Interviewer: The target is a YEATS family protein from Aquimarina, possibly a single domain of it: MEQKYNLKAILNTNYEPITFRLKGKPHYQIFLQIESSSFDPGLDQVTYVEYKLHKTFKNRTRIAKSKHNNFEIEIKAWGTFVVQCTVGQKDAEPFVFSQDIKDVLEKKAV

The starting binder is a nanobody: DVQLQASGGGSVQAGGSLRLSCVASQNFTLGGVTGWYRQVPGSQRERVALIVDGAGFYAGSVEGRFTISRDNAKNSIYLQMNNLKPEDSAVYYCRAWDDDYYWGQGTQVTVSS

Structure prediction before any mutation:
């Protein structure tokens, strides 16, 4: 079964995760988005995305309603985890999928 | 005490241009990651533009119209906003990441049709 939407993240110019220190400890600064597996209709039918983060997050459920940044949320994390995504659609049932953010933060050398 | 001072907002008609500036305080040197955000009342702040190691990243709604840049000599970042639309009206904030992350004061941009 082909997955309709996938996770995407902004990487630095070396295709590595953006990192920073928070109180001396290294963290990822993650700008997490969805992308469509098809160019047409892309994200045009999407009305919201709900991201359910790891249980250790204080506010683990994040809802993005802006398609301007492909329904972007920001995550500060010290590790990787599975995100459950619910993609609201205009004239269809929500599309639900899960994906480990490791898959969008780690790119292998080519 | 780190402070970021955003300025350059104002009122323009649709199709107009504005240039926003954000100056970091003298005791703080802007690092490799800085950005611009905007907020409409009742909504969350949304990222408009980001510089990572000199490369710019933009929200889809502003790509091709907005340009983020940095002047290290002036410890400043800029957002050049061209072909402004009413939906670009918001309070704009700058943000910097270093040993922590910091927000600037906002500057209002109003675009009338």
């Amino acid at each position: 079964m082909e997955q309709k939407y996938n996770l995407k993240a902004i990487l630095n110019t070396n295709y590595e995760p953006i990192t920073f220190r928070l109180k001396g400890k290294p963290h990822y600064q993650i700008f997490l988005q969805i992308e469509s597996s098809s160019f047409d209709p892309g994200l045009d039918q999407v009305t919201y995305v709900e991201y359910k983060l790891h249980k250790t997050f204080k506010n683990r459920t994040r809802i993005a309603k802006s398609k301007h940044n492909n329904f972007e949320i920001e995550i500060k994390a010290w590790g990787t985890f599975v995100v459950q995504c619910t993609v609201g659609q205009k004239d269809a049932e929500p599309f639900v999928f899960s994906q480990d953010i490791k898959d969008v933060l780690e790119k292998k050398a080519v | 005490d780190v402070q970021l001072q955003a300025s350059g907002g104002g009122s323009v008609q649709a199709g107009g241009s504005l240039r926003l500036s954000c100056v970091a305080s003298q005791n703080f040197t802007l690092g490799g990651v800085t950005g611009w955000y905007r907020q409409v009342p009742g909504s969350q702040r949304e990222r408009v533009a980001l510089i990572v190691d000199g490369a710019g990243f933009y929200a889809g709604s502003v790509e091709g119209r907005f340009t983020i840049s940095r002047d290290n000599a002036k410890n400043s970042i800029y957002l050049q906003m061209n072909n402004l639309k009413p939906e670009d009206s918001a309070v704009y904030y700058c943000r910097a990441w270093d040993d922590d992350y910091y927000w600037g004061q906002g500057t209002q941009v109003t675009v009338s049709s």

Where do they meet?

Designer: On target strands carrying F20, Q29, F31, E74 and K76, and on nearby loops that include I10, I18 and H68. The binder uses its CDR loops and its framework, where R47 forms a salt bridge with target E72. Numbering is sequential along each chain, not an antibody scheme. Every structure and outcome here is computed, with nothing measured in an assay.

Interviewer: The starting design is our running best. What does the binder mutation D53→S do?

Designer: D53, in CDR2, only grazes target N12 and T13. The mutant ranks far lower, and no reliable pose emerges. Such light contacts don't explain that; perhaps the aspartate helps shape its own loop.

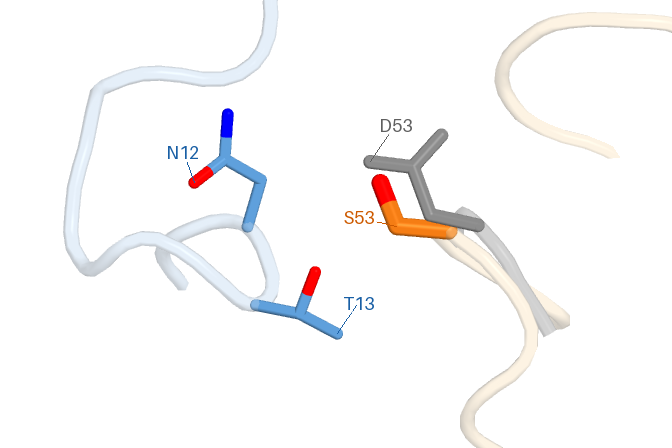
D53→S laid onto the earlier pose near target N12 and T13, with the old side chain gray, the new one orange and target residues blue. Dashes in these pictures mark polar contacts in a single prediction; the text goes by what most predictions agree on, which may be fewer bonds.

Interviewer: What about F28→Y?

Designer: F28, in CDR1, has no lasting contact with the target. The predicted effect is neutral. Tyrosine makes none either, so its added hydroxyl apparently finds no partner there.

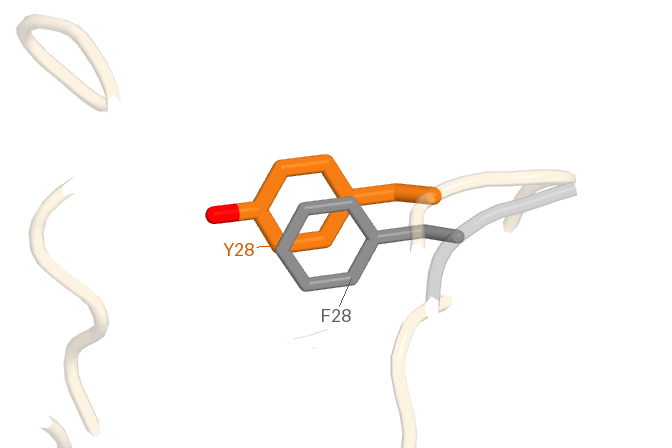
F28→Y, with no target residue near enough to draw.

Interviewer: And D53→I?

Designer: This replaces the same aspartate beside target N12 and T13, and is expected to reduce affinity sharply. Again the binder has no dependable placement. Neither a small polar residue nor a branched hydrophobic one substitutes, which suggests the carboxylate matters.

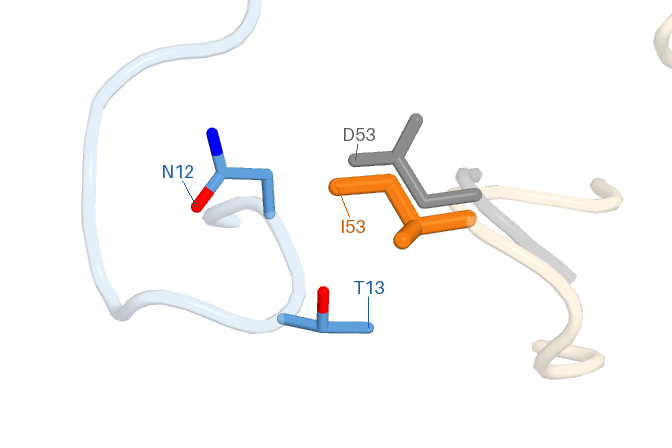
D53→I laid onto the earlier pose near target N12 and T13.

Interviewer: How do A59→S and D100→W fare together?

Designer: A59, in CDR2, brushes target H68 and N69, while D100, in CDR3, brushes R21 and L22. The mutant ranks about level with the running best. Serine hydrogen-bonds to the H68 backbone, and tryptophan finds no stable contact. Both may be harmless, or their effects may cancel.

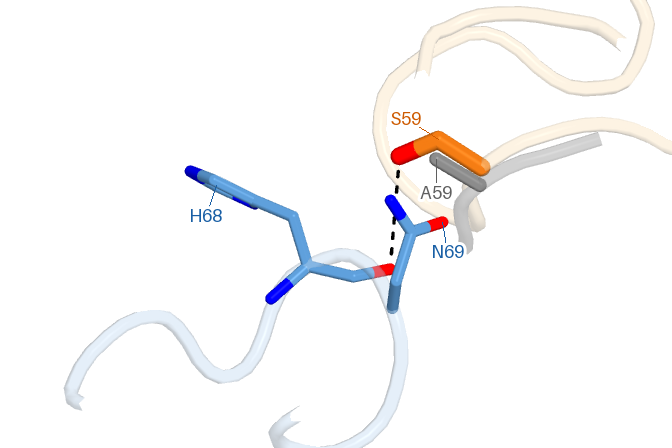
A59→S beside target H68 and N69.

Interviewer: What happens with L50→H?

Designer: L50, in CDR2, rests against target F31. The predicted effect is strongly negative, with no trustworthy pose. Histidine probably puts polar nitrogens into a hydrophobic contact that offers them no partners.

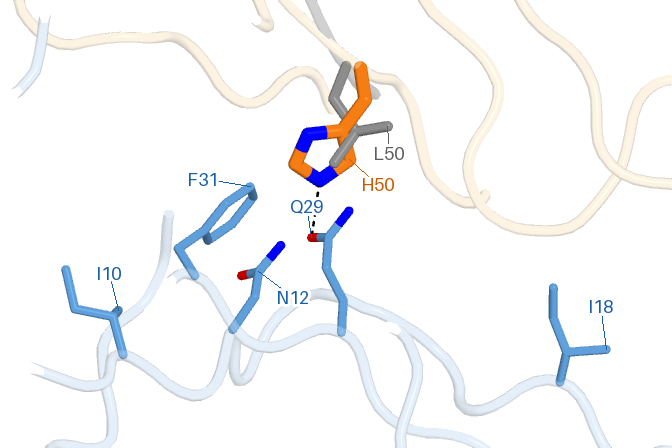
L50→H among target I10, N12, I18, Q29 and F31.

Interviewer: And F57→H?

Designer: F57, also in CDR2, lies against target I10. This mutant ranks higher and becomes the running best. Histidine keeps the I10 contact, so the contacts alone don't explain the gain. A smaller, more polar ring may suit a spot that is partly exposed to water.

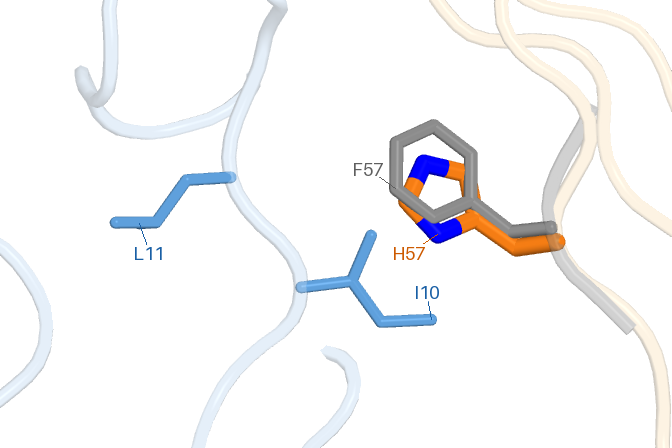
F57→H beside target I10 and L11.

Interviewer: With H57 in place, what does L50→F do?

Designer: The leucine now touches both I10 and F31 on the target. The mutation is expected to reduce affinity. Phenylalanine reaches I18 as well, but the pose shifts. Binder Q44 gains hydrogen bonds to the target backbone at I63 and K65, while V52 leaves target N12 and G60 loses its backbone bond to H68. I infer that the ring is too bulky, so this position needs the right size as well as hydrophobicity.

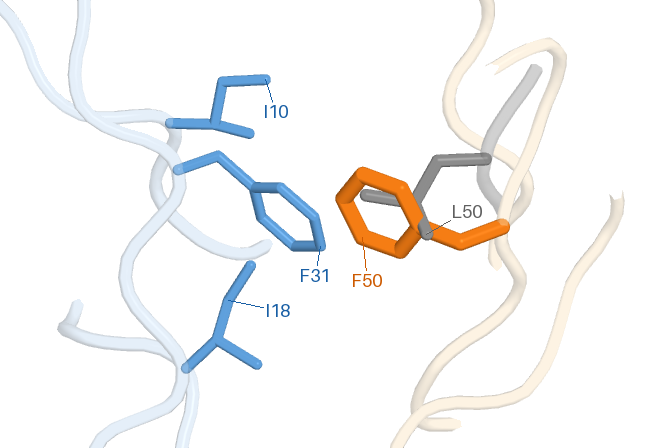
L50→F among target I10, I18 and F31.

Interviewer: How about D53→N?

Designer: In the running best, D53 sits against target T13. The mutant ranks lower, with asparagine only skimming N12. It retains a pose, unlike serine and isoleucine in the earlier background. Since asparagine has aspartate's shape without its charge, both shape and charge may contribute.

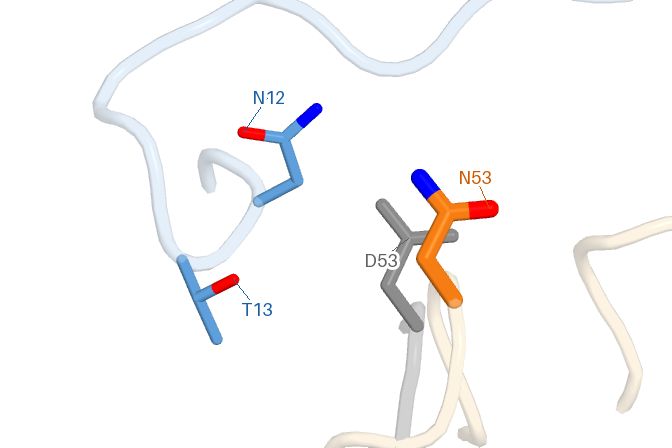
D53→N beside target N12 and T13.

Interviewer: What comes of V33→P?

Designer: V33, in CDR1, makes only light contact with target I18 at this stage. Predicted affinity is essentially unchanged. Proline settles against I18, while binder S61 loses contact with target H68. One compact nonpolar residue seems to serve as well as the other, and valine stays.

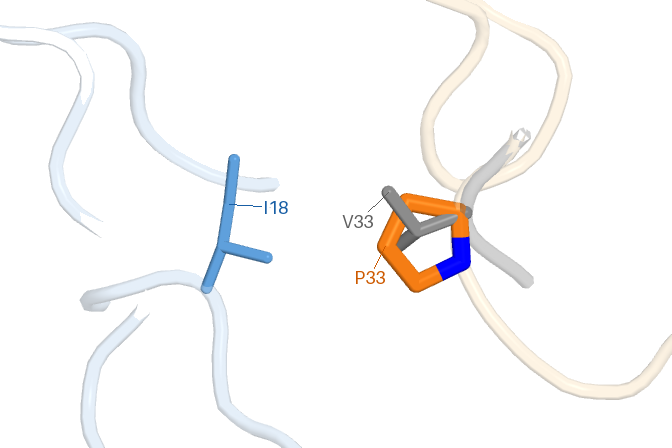
V33→P beside target I18.

Interviewer: And A55→V?

Designer: A55, in CDR2, just reaches target T13. The ranking hardly moves. Valine fits more closely against T13, but binder D100 loses its backbone hydrogen bond to target R21. The extra packing apparently brings no net benefit.

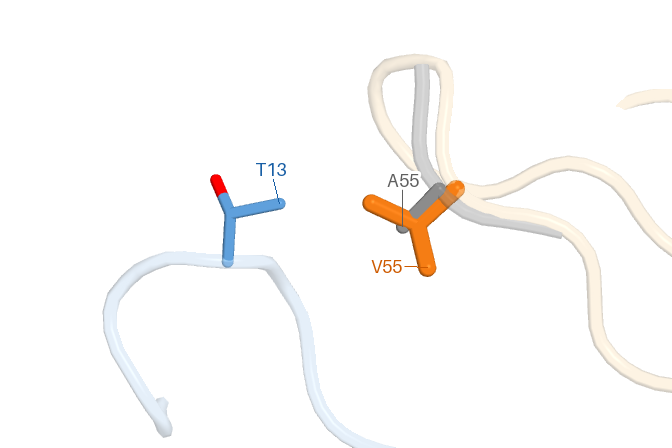
A55→V beside target T13.

Interviewer: What does W97→Y do?

Designer: W97, in CDR3, covers target F20, Q29 and F31 and hydrogen-bonds to Q29. The predicted effect is negative. Tyrosine still touches Q29 and F31 but gives up F20 and the hydrogen bond, and binder D100 loses its backbone bond to R21. Tryptophan's broad ring system probably spans the patch while placing its NH where a partner waits.

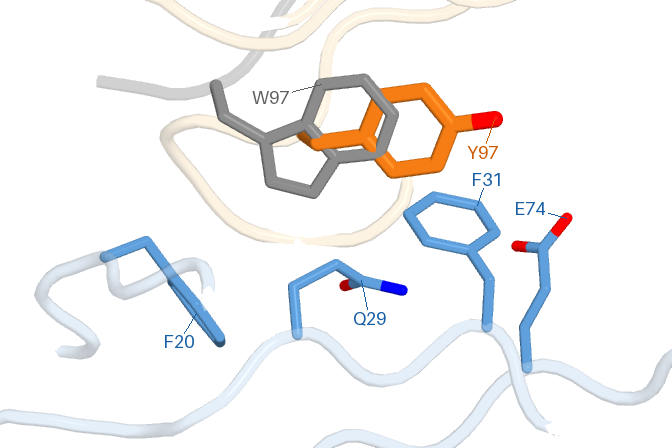
W97→Y among target F20, Q29, F31 and E74.

Interviewer: Next door, what about D98→E?

Designer: D98 lightly touches target F20 and R21. The mutant ranks about the same, so aspartate stays. Glutamate forms a backbone-to-backbone hydrogen bond with R21, which doesn't involve the side chain and may explain why its length matters little.

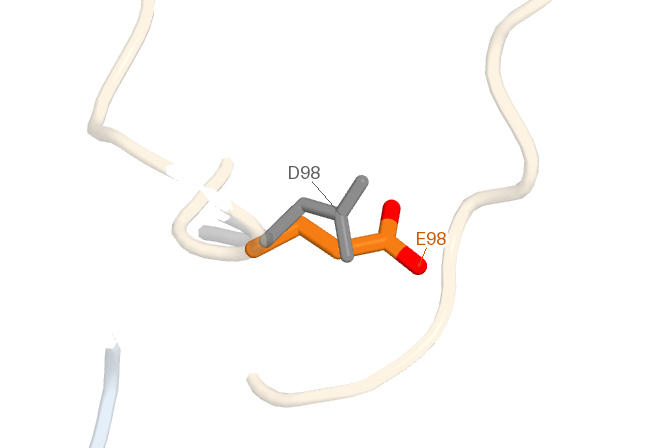
D98→E, with no target residue close enough to show.

Interviewer: How does the pair V33→L and D100→G fare?

Designer: V33 grazes target I18, and the backbone of D100 hydrogen-bonds to that of target R21. Together the mutations are expected to enhance affinity, giving a new running best. Leucine lies against I18 and Q29, and glycine keeps the R21 bond. Binder E46, R47 and A59 gain contacts with target H68, while S61 loses its own. Leucine may fill the space better, and glycine may let CDR3 bend more easily, but neither can be credited alone.

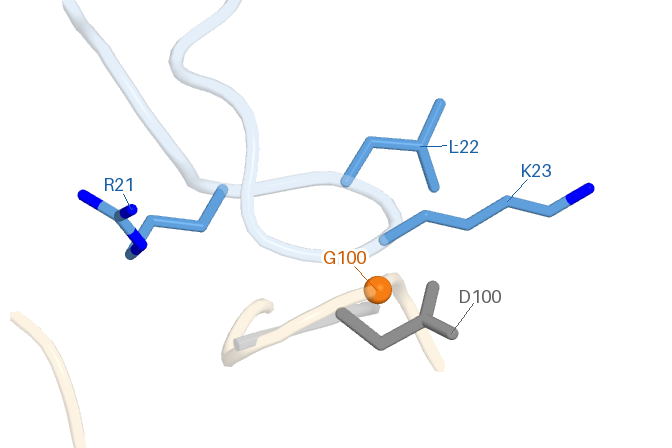
D100→G beside target R21, L22 and K23.

Interviewer: With both carried forward, what does D99→S do?

Designer: D99, in CDR3, leans on target K23 and hydrogen-bonds to the backbone of K23 and G24. This mutant ranks lower. Serine loses those contacts and merely brushes R21. It probably lacks the reach to engage that loop, and has no negative charge to complement the lysine.

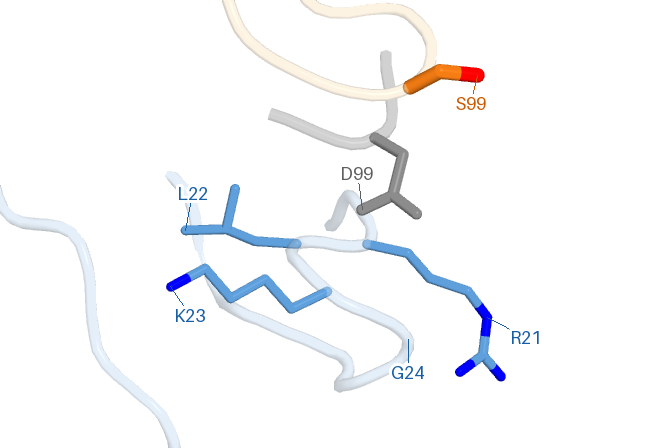
D99→S near target R21, L22, K23 and G24.

Interviewer: And A59→G?

Designer: A59 now rests on target H68. No real change in affinity is predicted. Glycine only skims H68 and N69, while binder V62 moves against H68, perhaps making up for the missing methyl group. Alanine stays.

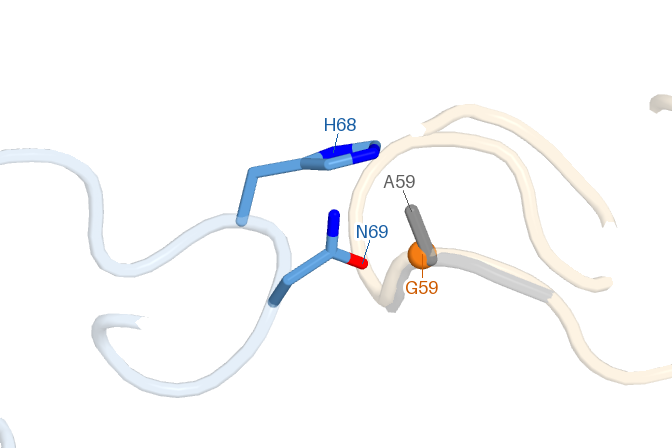
A59→G beside target H68 and N69.

Interviewer: What is the effect of G100→K?

Designer: G100 shares a backbone hydrogen bond with target R21. The predicted effect is strongly negative. Lysine holds no steady contact, and binder R47 loses a hydrogen bond to target N69, although S61 regains H68. Bulk alone is a doubtful explanation, since tryptophan was tolerated here in an earlier double mutant. More likely, a positive charge is unwelcome near target R21 and K23.

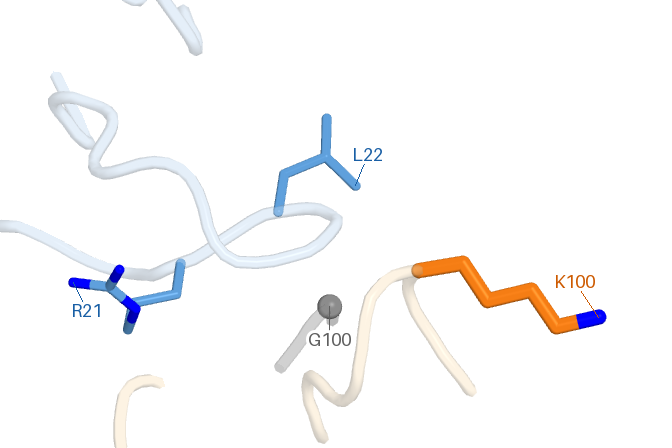
G100→K beside target R21 and L22.

Interviewer: How about Y101→D?

Designer: Y101, in CDR3, lies against target F20 and K76. The mutant ranks higher and takes over as the running best. Aspartate gives up that packing for a salt bridge with K76, and binder G60 loses its backbone bond to target H68. The charge pairing appears to outweigh both losses, and may also offset binder R95, whose positive charge sits close to K76.

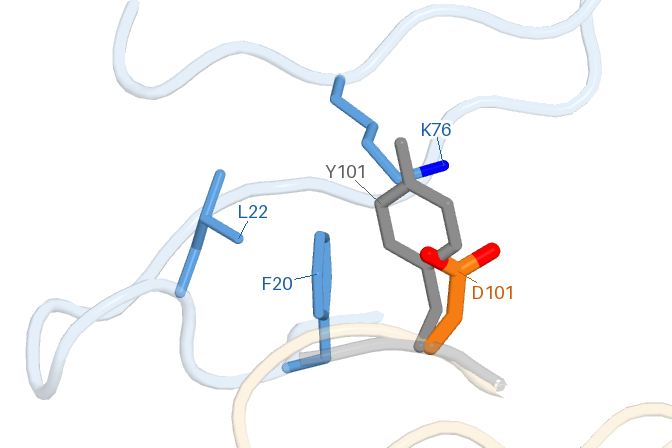
Y101→D near target F20, L22 and K76.

Interviewer: With D101 kept, what does G32→H do?

Designer: G32, in CDR1, has no consistent contact with the target. The predicted effect is negligible, so glycine remains. Histidine hydrogen-bonds to the backbone of target T19, and binder D99 gains contact with R21. A new hydrogen bond may add little when it only replaces one with water.

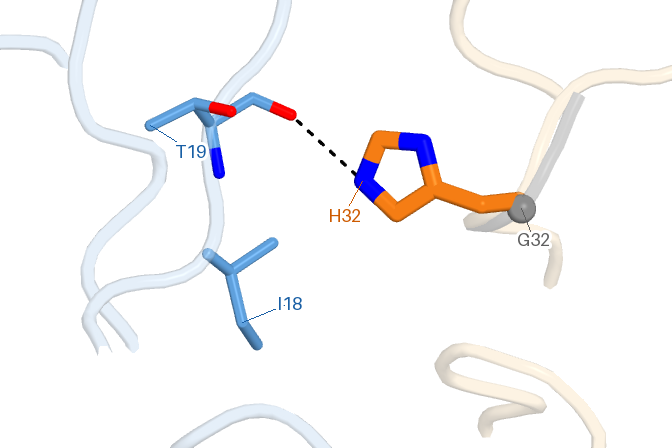
G32→H beside target I18 and T19.

Interviewer: And A59→T together with R95→W?

Designer: A59 rests on target H68. R95, in CDR3, forms a salt bridge with target E74, near the like-charged K76. The pair is expected to reduce affinity greatly. Threonine hydrogen-bonds to N69, and tryptophan finds no lasting contact. Binder W97 picks up K76, but L33 leaves I18, and E46 and R47 lose contacts with H68. I suspect the lost salt bridge, since position 59 tolerated serine and glycine, but neither mutation appears alone, and threonine's branching could contribute.

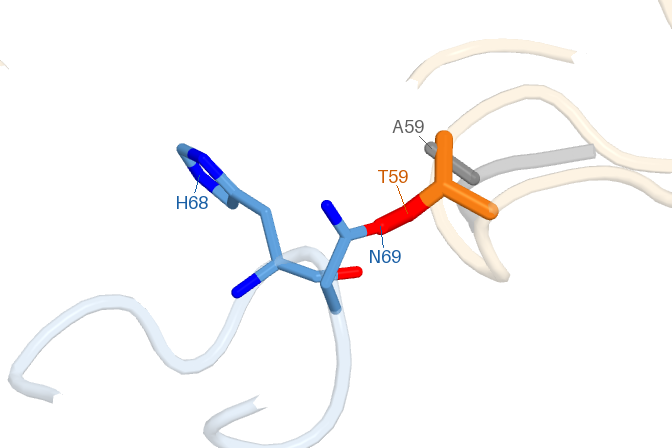
A59→T beside target H68 and N69.

Interviewer: Which design comes out best overall?

Designer: The one carrying V33→L, F57→H, D100→G and Y101→D. It ranks far higher than the start and has a confidently predicted interface, though whether it really binds is unknown.

Its sequence is: DVQLQASGGGSVQAGGSLRLSCVASQNFTLGGLTGWYRQVPGSQRERVALIVDGAGHYAGSVEGRFTISRDNAKNSIYLQMNNLKPEDSAVYYCRAWDDGDYWGQGTQVTVSS

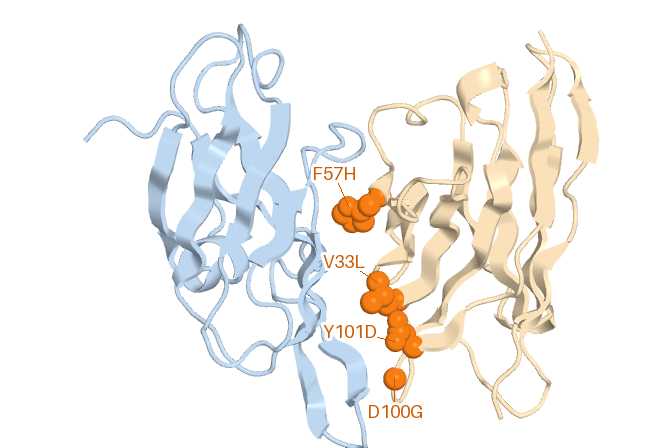
The whole final complex, with the target pale blue, the binder pale orange and side chains that differ from the start as orange spheres.

Interviewer: So what does this target want from a binder?

Designer: The predictions favor a closely fitted hydrophobic center: tryptophan at binder position 97 over target F20, Q29 and F31, and leucine at 50 against F31. Beside them, histidine at 57 is preferred to phenylalanine against target I10. Leucine at 33 and glycine at 100 are favored as a pair.

Around that center, they favor complementary charges: aspartate at binder 99 by the target's K23 loop, aspartate at 101 facing K76, and probably arginine at 95 facing E74. Aspartate is also preferred at 53, although its contacts are modest. In the framework, Y37 with target E74 and R47 with target E72 contribute to the modelled interface, but no mutant probes them.

The predictions argue against histidine or phenylalanine at binder 50, tyrosine at 97, lysine at 100, and giving up the aspartate at 53 or 99. Binder positions 28, 32, 55, 59 and 98 tolerate some change, but an added contact there does not by itself improve predicted affinity.